How does a small antibody domain hold on to a mostly helical surface where charged side chains lie among aromatic rings and exposed backbone? It has to cover the greasy parts without stranding polar groups away from water. The target here is a Ref family recombination enhancement nuclease from Alphaproteobacteria, possibly one domain of it, and the binder is a nanobody.

Target: MNKPLRRTPMRRKSKKRAAREASPEGREDAEYLAKVHNLPCVICEGFGMTQNSPTEAHHVKSGRFGKDRTPDKMAIPLCHSHHNKLRPYPGDEDKIGYHNAQATWESLYGEDHEYSAATRDRIERMMF

Starting nanobody: EVQLVESGGGLVQAGGSLRLSCVASGIDVSSSVMAWYRQPPGNERDWVATISRDRTFYADSVKGRFTVSRDNAKNTLYLQMNSLEPEDTATYYCWDLGSLIWGQGTLVTVSS

Modelled complex:
């Protein structure tokens, strides 16, 4: 019998994280990330490539300083093959995943933070 | 507000050259990810070239013949087209990744 034990919604997130997620800012950030997942990969679209893998949200690394993680509104849409290439997709043999080879990715496509403003502009234009 | 205005299209003989311009306002061309697309008569838009910072990328059909550049002082993106072929006949569009703004296009007709 491998049916998982059913649990009530008592999740093991911290009280600080739960309070943030319930805030208006936290809900805005979650909506933003959801919209990022629905955008085309900025590398595929910006460089004339066919997108063959699903879009993932990538929190940019090159703009990070200090103790804070990258804000959700700095995230950019990358397809799996350009983000963290863990499985092959036909037609993506020459695509480089950011987390697989960051230096190579940056030499091919520029720095990841360069796409955050463009992504944010797109999402804000969608929110009529 | 972002506006992109293409110019420089026209009628040219096969083997000839043209330079297209895309004058931008509302964005800074020097820091934008921008592209040239073209739409041949009766067909879909095809990607031509992309510029990101100091790197340029080209569709196979135009490599070695087309060059993208920009003049930051004029906030203008260029497409230099050499060795033109009849298959290059299209309306050419400038495009900005962030704003999703397209220009109105400039028609290039290459006659044999």
């Amino acid at each position: 019998m491998n049916k998982p034990l059913r649990r009530t919604p008592m999740r093991r997130k911290s009280k600080k994280r739960a309070a943030r997620e319930a805030s208006p800012e936290g809900r805005e950030d979650a909506e933003y990330l959801a919209k990022v997942h629905n955008l085309p990969c900025v590398i595929c679209e910006g460089f004339g490539m066919t997108q063959n893998s699903p879009t993932e949200a990538h929190h940019v690394k090159s703009g990070r300083f200090g103790k804070d993680r990258t804000p959700d509104k700095m995230a950019i849409p990358l397809c799996h093959s350009h983000h963290n290439k863990l499985r092959p997709y036909p037609g993506d043999e020459d695509k480089i995943g950011y987390h697989n080879a960051q230096a190579t990715w940056e030499s091919l496509y520029g720095e990841d933070h360069e796409y955050s403003a463009a992504t944010r502009d797109r999402i804000e234009r969608m929110m009529f | 507000e972002v506006q992109l205005v293409e110019s420089g299209g026209g009628l040219v003989q096969a083997g000839g050259s043209l330079r297209l311009s895309c004058v931008a306002s509302g964005i800074d061309v020097s820091s934008s990810v921008m592209a040239w697309y073209r739409q041949p008569p009766g067909n879909e838009r095809d990607w031509v070239a992309t510029i990101s910072r100091d790197r340029t990328f080209y569709a196979d059909s135009v490599k070695g013949r087309f060059t993208v550049s920009r003049d930051n002082a004029k906030n203008t993106l260029y497409l230099q087209m050499n060795s033109l072929e009849p298959e290059d006949t299209a309306t050419y569009y400038c495009w900005d990744l962030g704003s999703l703004i397209w220009g109105q296009g400039t028609l290039v007709t290459v006659s044999s």

All structures and binding effects are computed, not measured. Numbering runs sequentially along each chain rather than following an antibody scheme. Every edit is made in the binder, on the best design so far, and judged against that design.

## Step 1: R55Q

Problem: Can neutral glutamine stand in for arginine in CDR2?

Solution: Predicted binding is reduced. Arg55 hydrogen-bonds to the backbone of target Ser107 and rests against Leu108. Glutamine may lack the reach or charge, though its placement is uncertain.

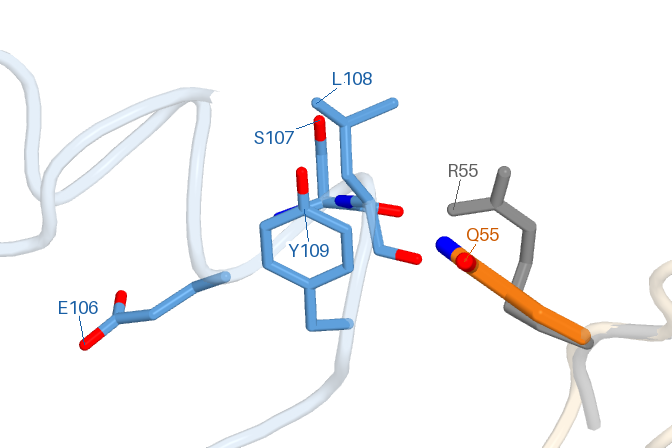
R55Q near target Ser107 and Leu108, with the old side chain gray, the new one orange and target residues blue. Only one of the repeated predictions is pictured each time, with dashes for its possible hydrogen bonds; some don't hold up in repeat predictions, and the text doesn't count them.

## Step 2: F57Y

Problem: What does an added hydroxyl do in CDR2?

Solution: The edit is predicted to be neutral. Tyrosine keeps phenylalanine's contacts with target Phe47 and Leu108 and adds a hydrogen bond to the Leu108 backbone, which may only repay the water displaced. Phe57 stays.

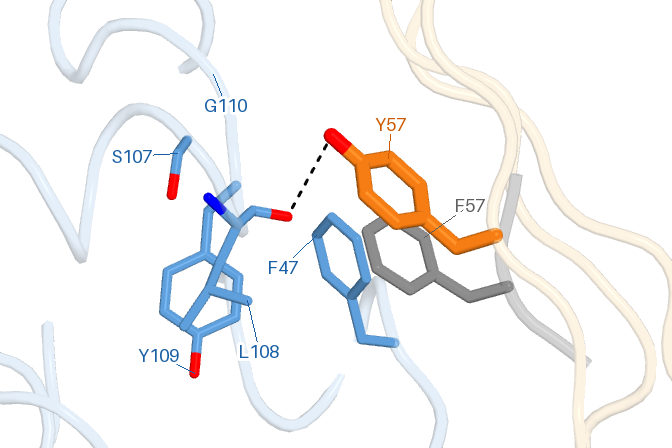
F57Y beside target Phe47 and Leu108.

## Step 3: L97H

Problem: How does histidine fare in place of a CDR3 leucine?

Solution: It is computed to be unfavorable. Leu97 lies against target Tyr115, and its backbone hydrogen-bonds to Arg122. A polar ring may suit that spot poorly, but no reliable arrangement emerges.

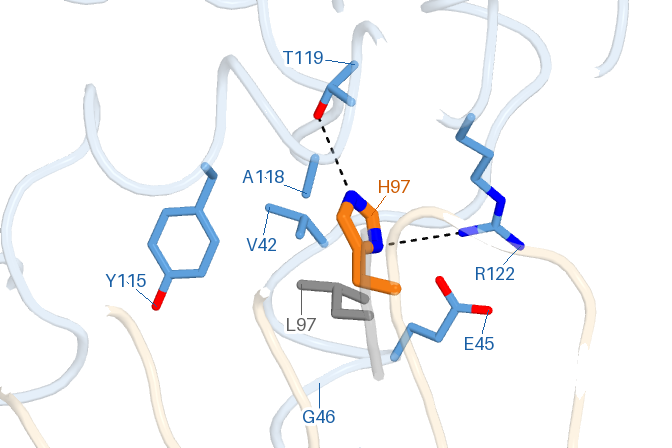
L97H near target Tyr115 and Arg122.

## Step 4: S99F

Problem: What happens when a small CDR3 residue becomes aromatic?

Solution: The edit is predicted to be harmful. Ser99 only grazes target Arg125. The variant cannot be placed with confidence, so the contacts offer no explanation.

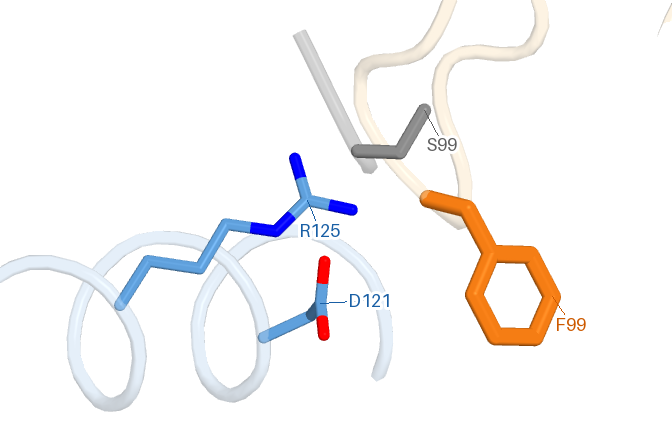
S99F near target Asp121 and Arg125.

## Step 5: S52A

Problem: Does this CDR2 serine need its hydroxyl?

Solution: Predicted binding is essentially unchanged. Serine and alanine both merely brush the target around Glu114 and Tyr115, and gains and losses elsewhere appear to cancel. Ser52 is retained.

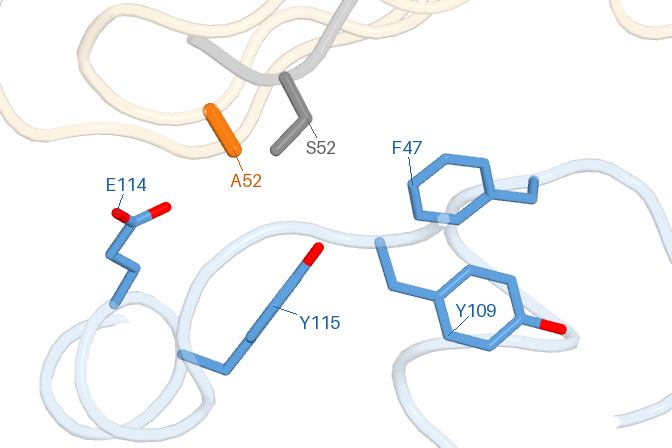
S52A near target Phe47, Glu114 and Tyr115.

## Step 6: T50E

Problem: What follows from putting an acid at the start of CDR2?

Solution: Predicted binding is sharply reduced. Thr50 hydrogen-bonds to the backbone of target Gly46 and touches Phe47. Glutamate's position is unresolved, but it would plausibly force a charge against a carbonyl and a nonpolar ring.

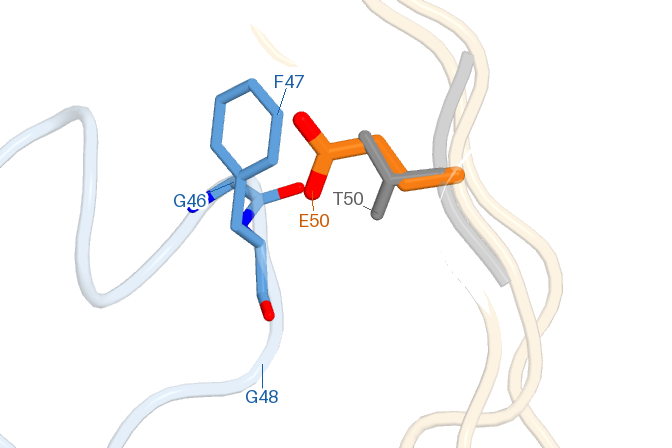
T50E near target Gly46 and Phe47.

## Step 7: R55N

Problem: How does asparagine compare with arginine in CDR2?

Solution: It is predicted to be deleterious. Asn55 preserves the hydrogen bond to target Ser107 but loses the contact with Leu108, while binder Val33 leaves target Tyr115. That bond alone seems insufficient.

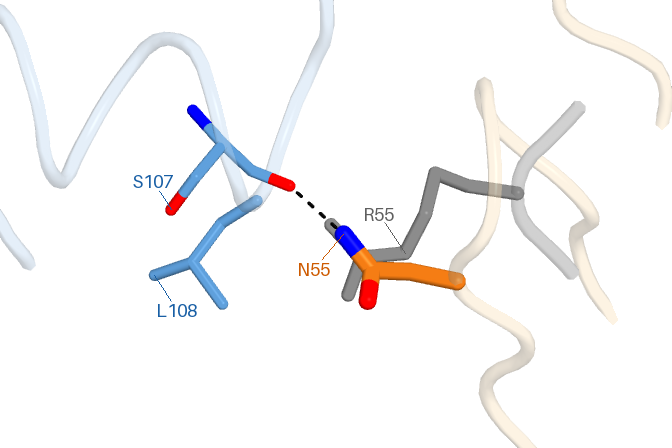
R55N beside target Ser107 and Leu108.

## Step 8: G98I

Problem: What does a branched side chain do in place of the CDR3 glycine?

Solution: It is computed to be strongly unfavorable. Gly98 skims target Ala118, Asp121 and Arg122. Isoleucine might crowd that helix, although the model settles on no dependable structure.

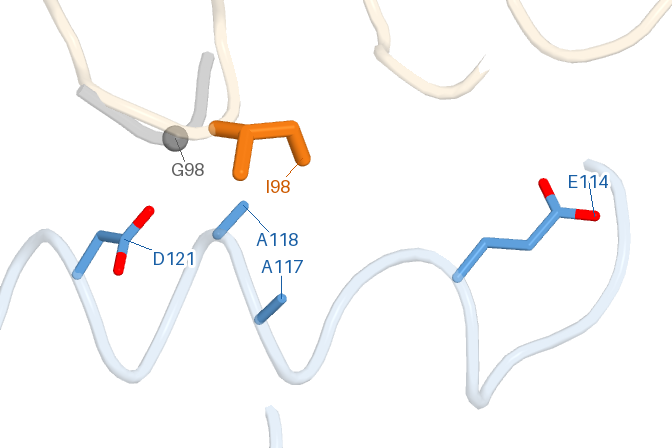
G98I near target Ala118 and Asp121.

## Step 9: R53S

Problem: What if another CDR2 arginine shrinks to serine?

Solution: Predicted binding is improved, and the edit is carried forward. Arg53 forms salt bridges with target Glu111 and Glu114. Serine gives up both but still touches Glu114, and binder Ser99 now meets target Arg125. The bridges may have been worth little, since water competes for surface charges.

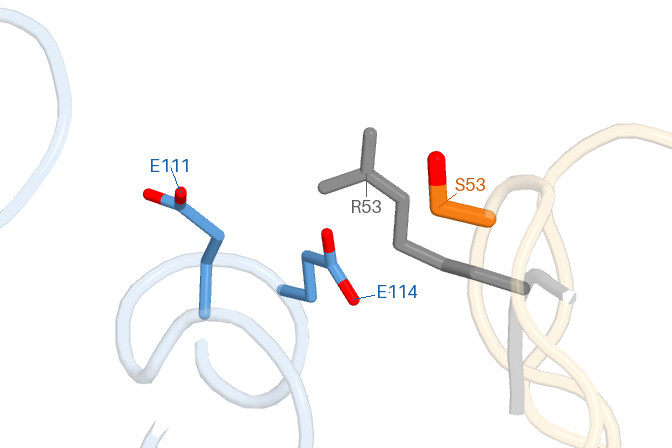
R53S beside target Glu111 and Glu114.

## Step 10: L97V

Problem: What is the effect of one carbon fewer in CDR3?

Solution: The edit is predicted to be very harmful. Leu97 now nestles against target Val42, Tyr115 and Ala118. Valine makes only glancing contacts and loses the backbone hydrogen bond to Arg122, suggesting that this arrangement needs leucine's reach.

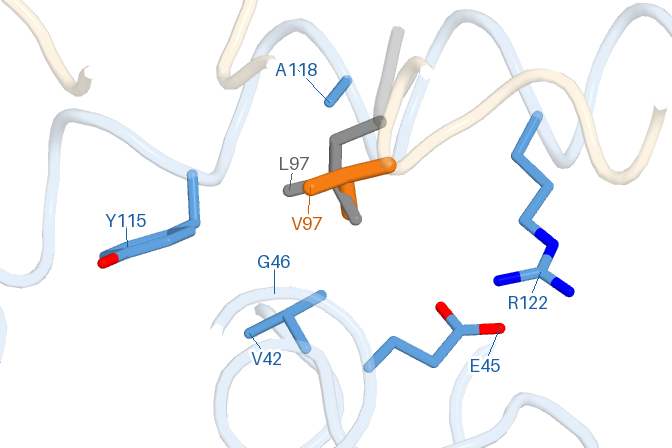
L97V among target Val42, Tyr115, Ala118 and Arg122.

## Step 11: G98Y

Problem: How does tyrosine fare in place of the CDR3 glycine?

Solution: Predicted binding is greatly reduced. Glycine sits lightly along the target helix from Ala118 to Arg125. Tyrosine yields no trustworthy arrangement, leaving the cause open.

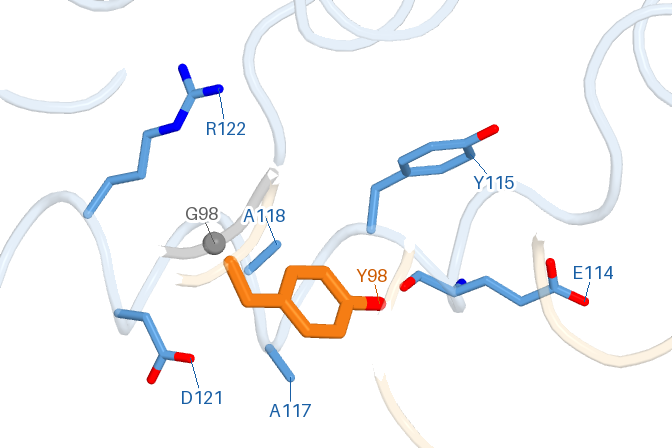
G98Y near target Tyr115, Ala118 and Asp121.

## Step 12: R55Q

Problem: What does this CDR2 glutamine do with Ser53 nearby?

Solution: It is again computed to be unfavorable. Arg55 here hydrogen-bonds to the backbones of target Glu106 and Ser107. Glutamine makes neither bond and only brushes Ser107 and Leu108, consistent with too short a reach.

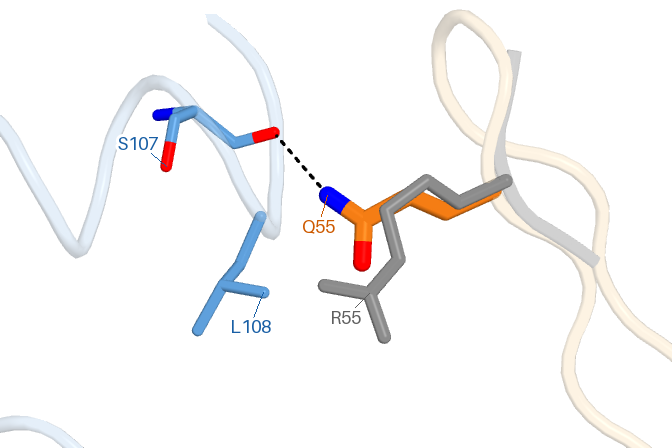
R55Q near target Ser107 and Leu108.

## Step 13: G98P

Problem: What comes of stiffening CDR3 with proline?

Solution: Predicted binding is reduced. Pro98 presses against target Ala118 and Asp121, which glycine only skims. However, binder Leu97 loses its contact with target Ala118 and its hydrogen bond to Arg122, so the gain seems to cost the neighbor more.

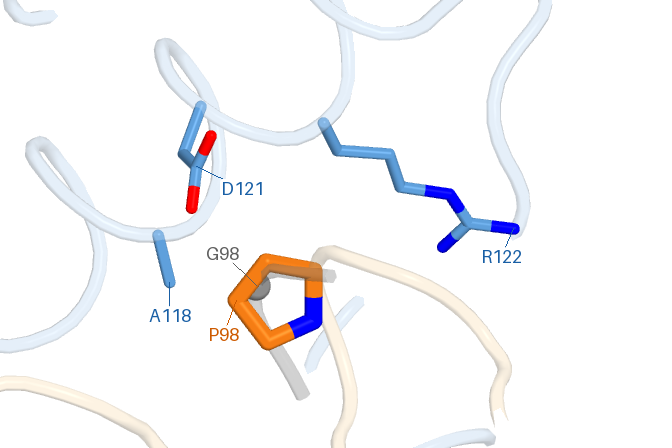
G98P beside target Ala118, Asp121 and Arg122.

## Step 14: R55I

Problem: Can a hydrocarbon side chain replace the CDR2 arginine?

Solution: The edit is predicted to be severely deleterious. Isoleucine's side chain cannot reproduce arginine's hydrogen bonds to target Glu106 and Ser107. That is a likely cause, though the variant's placement is doubtful.

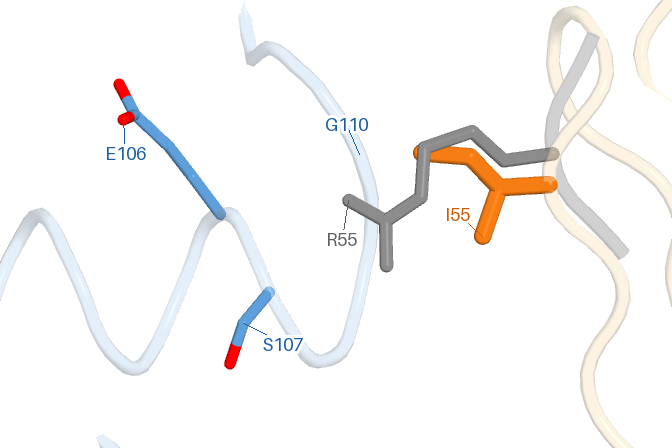
R55I near target Glu106 and Ser107.

## Step 15: G98F

Problem: What does phenylalanine do in place of the CDR3 glycine?

Solution: It is predicted to be beneficial and joins the best design so far. The nanobody shifts, and the ring lies against target Glu114 and Tyr115, away from glycine's faint contacts. Binder Val33 moves from target Tyr115 to Phe47, and binder Ser52 gains Phe47 and a hydrogen bond to the Leu108 backbone. Binder Tyr37 loses target Gly48.

The benefit probably belongs to this whole rearrangement. The contacts do not explain why tyrosine, just a hydroxyl larger, behaves so differently.

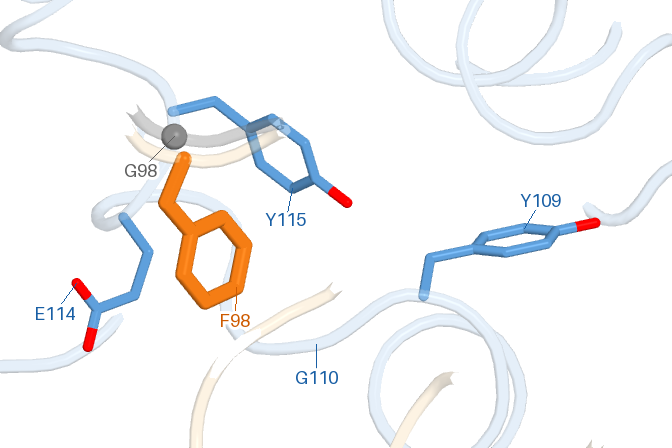
G98F beside target Glu114 and Tyr115.

## Step 16: F98L

Problem: Does this CDR3 position need a ring, or will leucine serve?

Solution: Predicted binding is much reduced. Leucine touches the same target residues, Glu114 and Tyr115, so contact partners alone do not explain the drop. Phenylalanine's broad, flat face may fit them better.

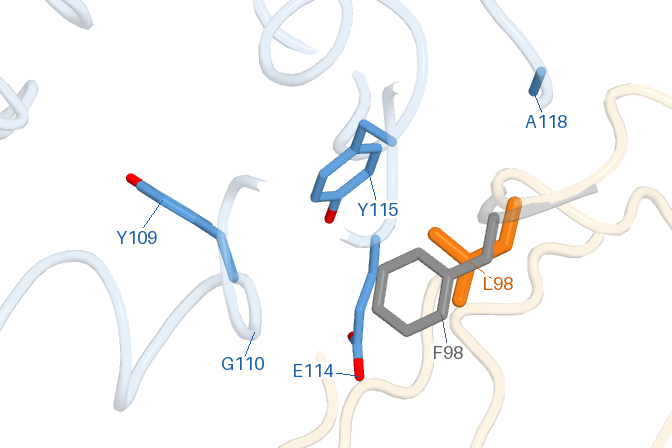
F98L beside target Glu114 and Tyr115.

## Step 17: L97V

Problem: How does valine fare next to Phe98 in CDR3?

Solution: This time it is predicted to be harmless. Leu97 now touches target Gly46 and Phe47. Valine keeps only Gly46, which binder Trp95 also gains. The shift has apparently made side-chain length less important here. With nothing gained overall, Leu97 remains.

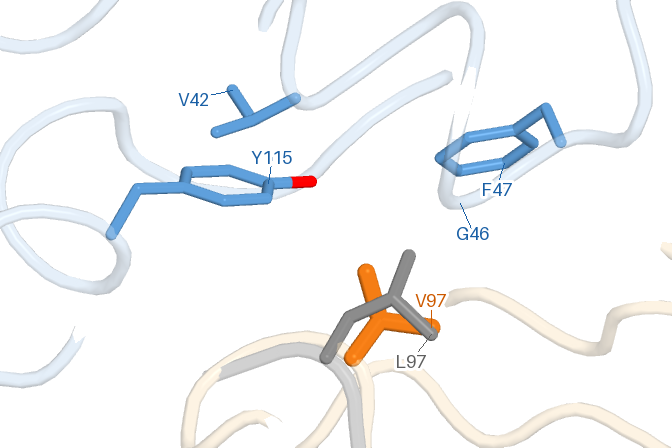
L97V near target Gly46 and Phe47.

## Step 18: L100N

Problem: What happens when a CDR3 leucine becomes an amide of similar size?

Solution: The edit is predicted to be helpful and is kept. Asn100 preserves leucine's contact with target Ala118 and adds a hydrogen bond to Asp121, so an amide seems to suit this charged stretch of helix. Binder Trp95 also gains target Gly46, while binder Leu97 trades Phe47 for Tyr115.

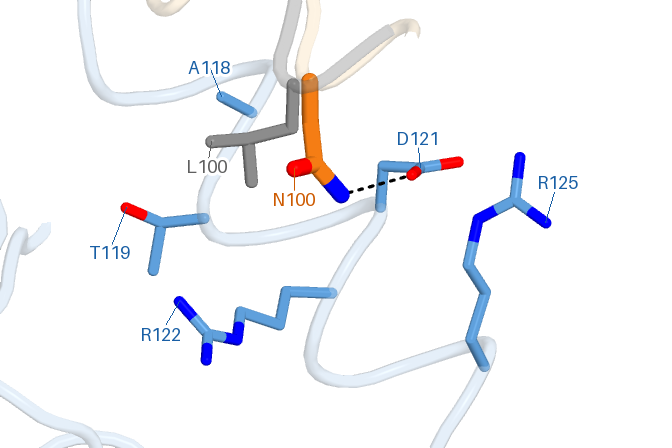
L100N beside target Ala118 and Asp121.

## Step 19: S53R

Problem: What does restoring the original CDR2 arginine do now?

Solution: Predicted binding is about unchanged. Ser53 has no stable target contact at this point. Arginine hydrogen-bonds to the backbone of target Glu106 without recovering its salt bridges, apparently for no net benefit. Ser53 stays.

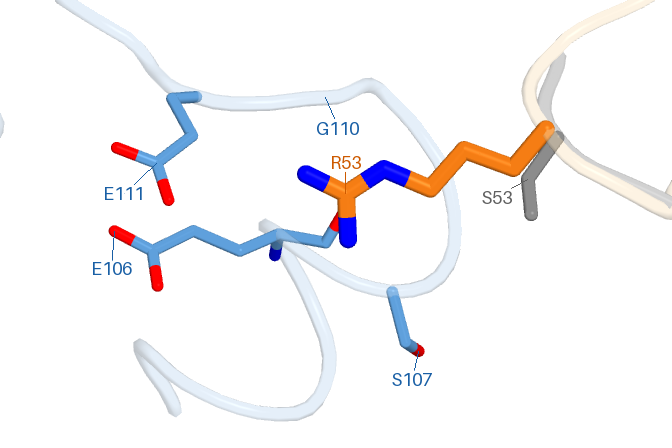
S53R near target Glu106 and Glu111.

## What this target wants

The best design overall carries R53S, G98F and L100N. Its predicted binding is greatly improved over the start, and its interface is modelled with confidence.

Final nanobody: EVQLVESGGGLVQAGGSLRLSCVASGIDVSSSVMAWYRQPPGNERDWVATISSDRTFYADSVKGRFTVSRDNAKNTLYLQMNSLEPEDTATYYCWDLFSNIWGQGTLVTVSS

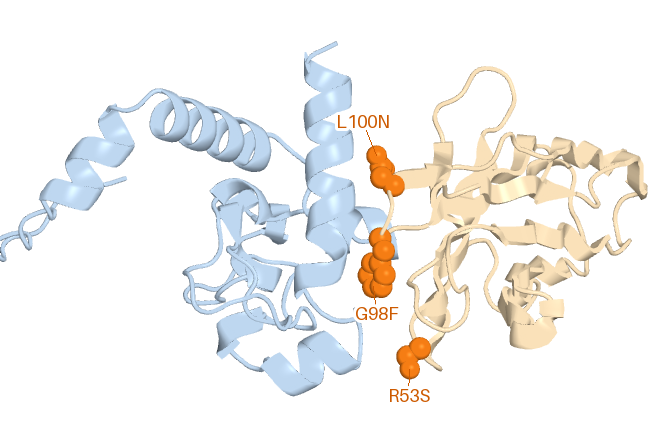
The final complex, with the target pale blue, the binder pale orange and side chains that differ from the start as orange spheres.

The predictions favor a largely nonpolar cover for target Phe47, supplied by binder Val33, Trp47, Thr50, Ser52 and Phe57. Binder Tyr37, Thr50 and Ser52 hydrogen-bond to the target backbone at Glu45, Gly46 and Leu108, respectively, and binder Trp95 lies over target Glu45 and Gly46. Of these, Val33, Tyr37, Trp47 and Trp95 are never varied, so their side-chain needs are untested.

Along the target's Glu114 to Asp121 helix, the predictions favor phenylalanine at binder position 98, a polar amide at 100 and an aliphatic residue at 97, where leucine works both before and after the shift. In CDR2 they favor the long, charged Arg55, while position 53 needs no charge.

They disfavor glutamate at binder position 50, shorter neutral residues at 55, histidine at 97, phenylalanine at 99, and isoleucine, leucine, proline or tyrosine at 98. Several of these verdicts predate the shift, and valine at 97 shows that an edit's predicted effect can change with the way the binder sits.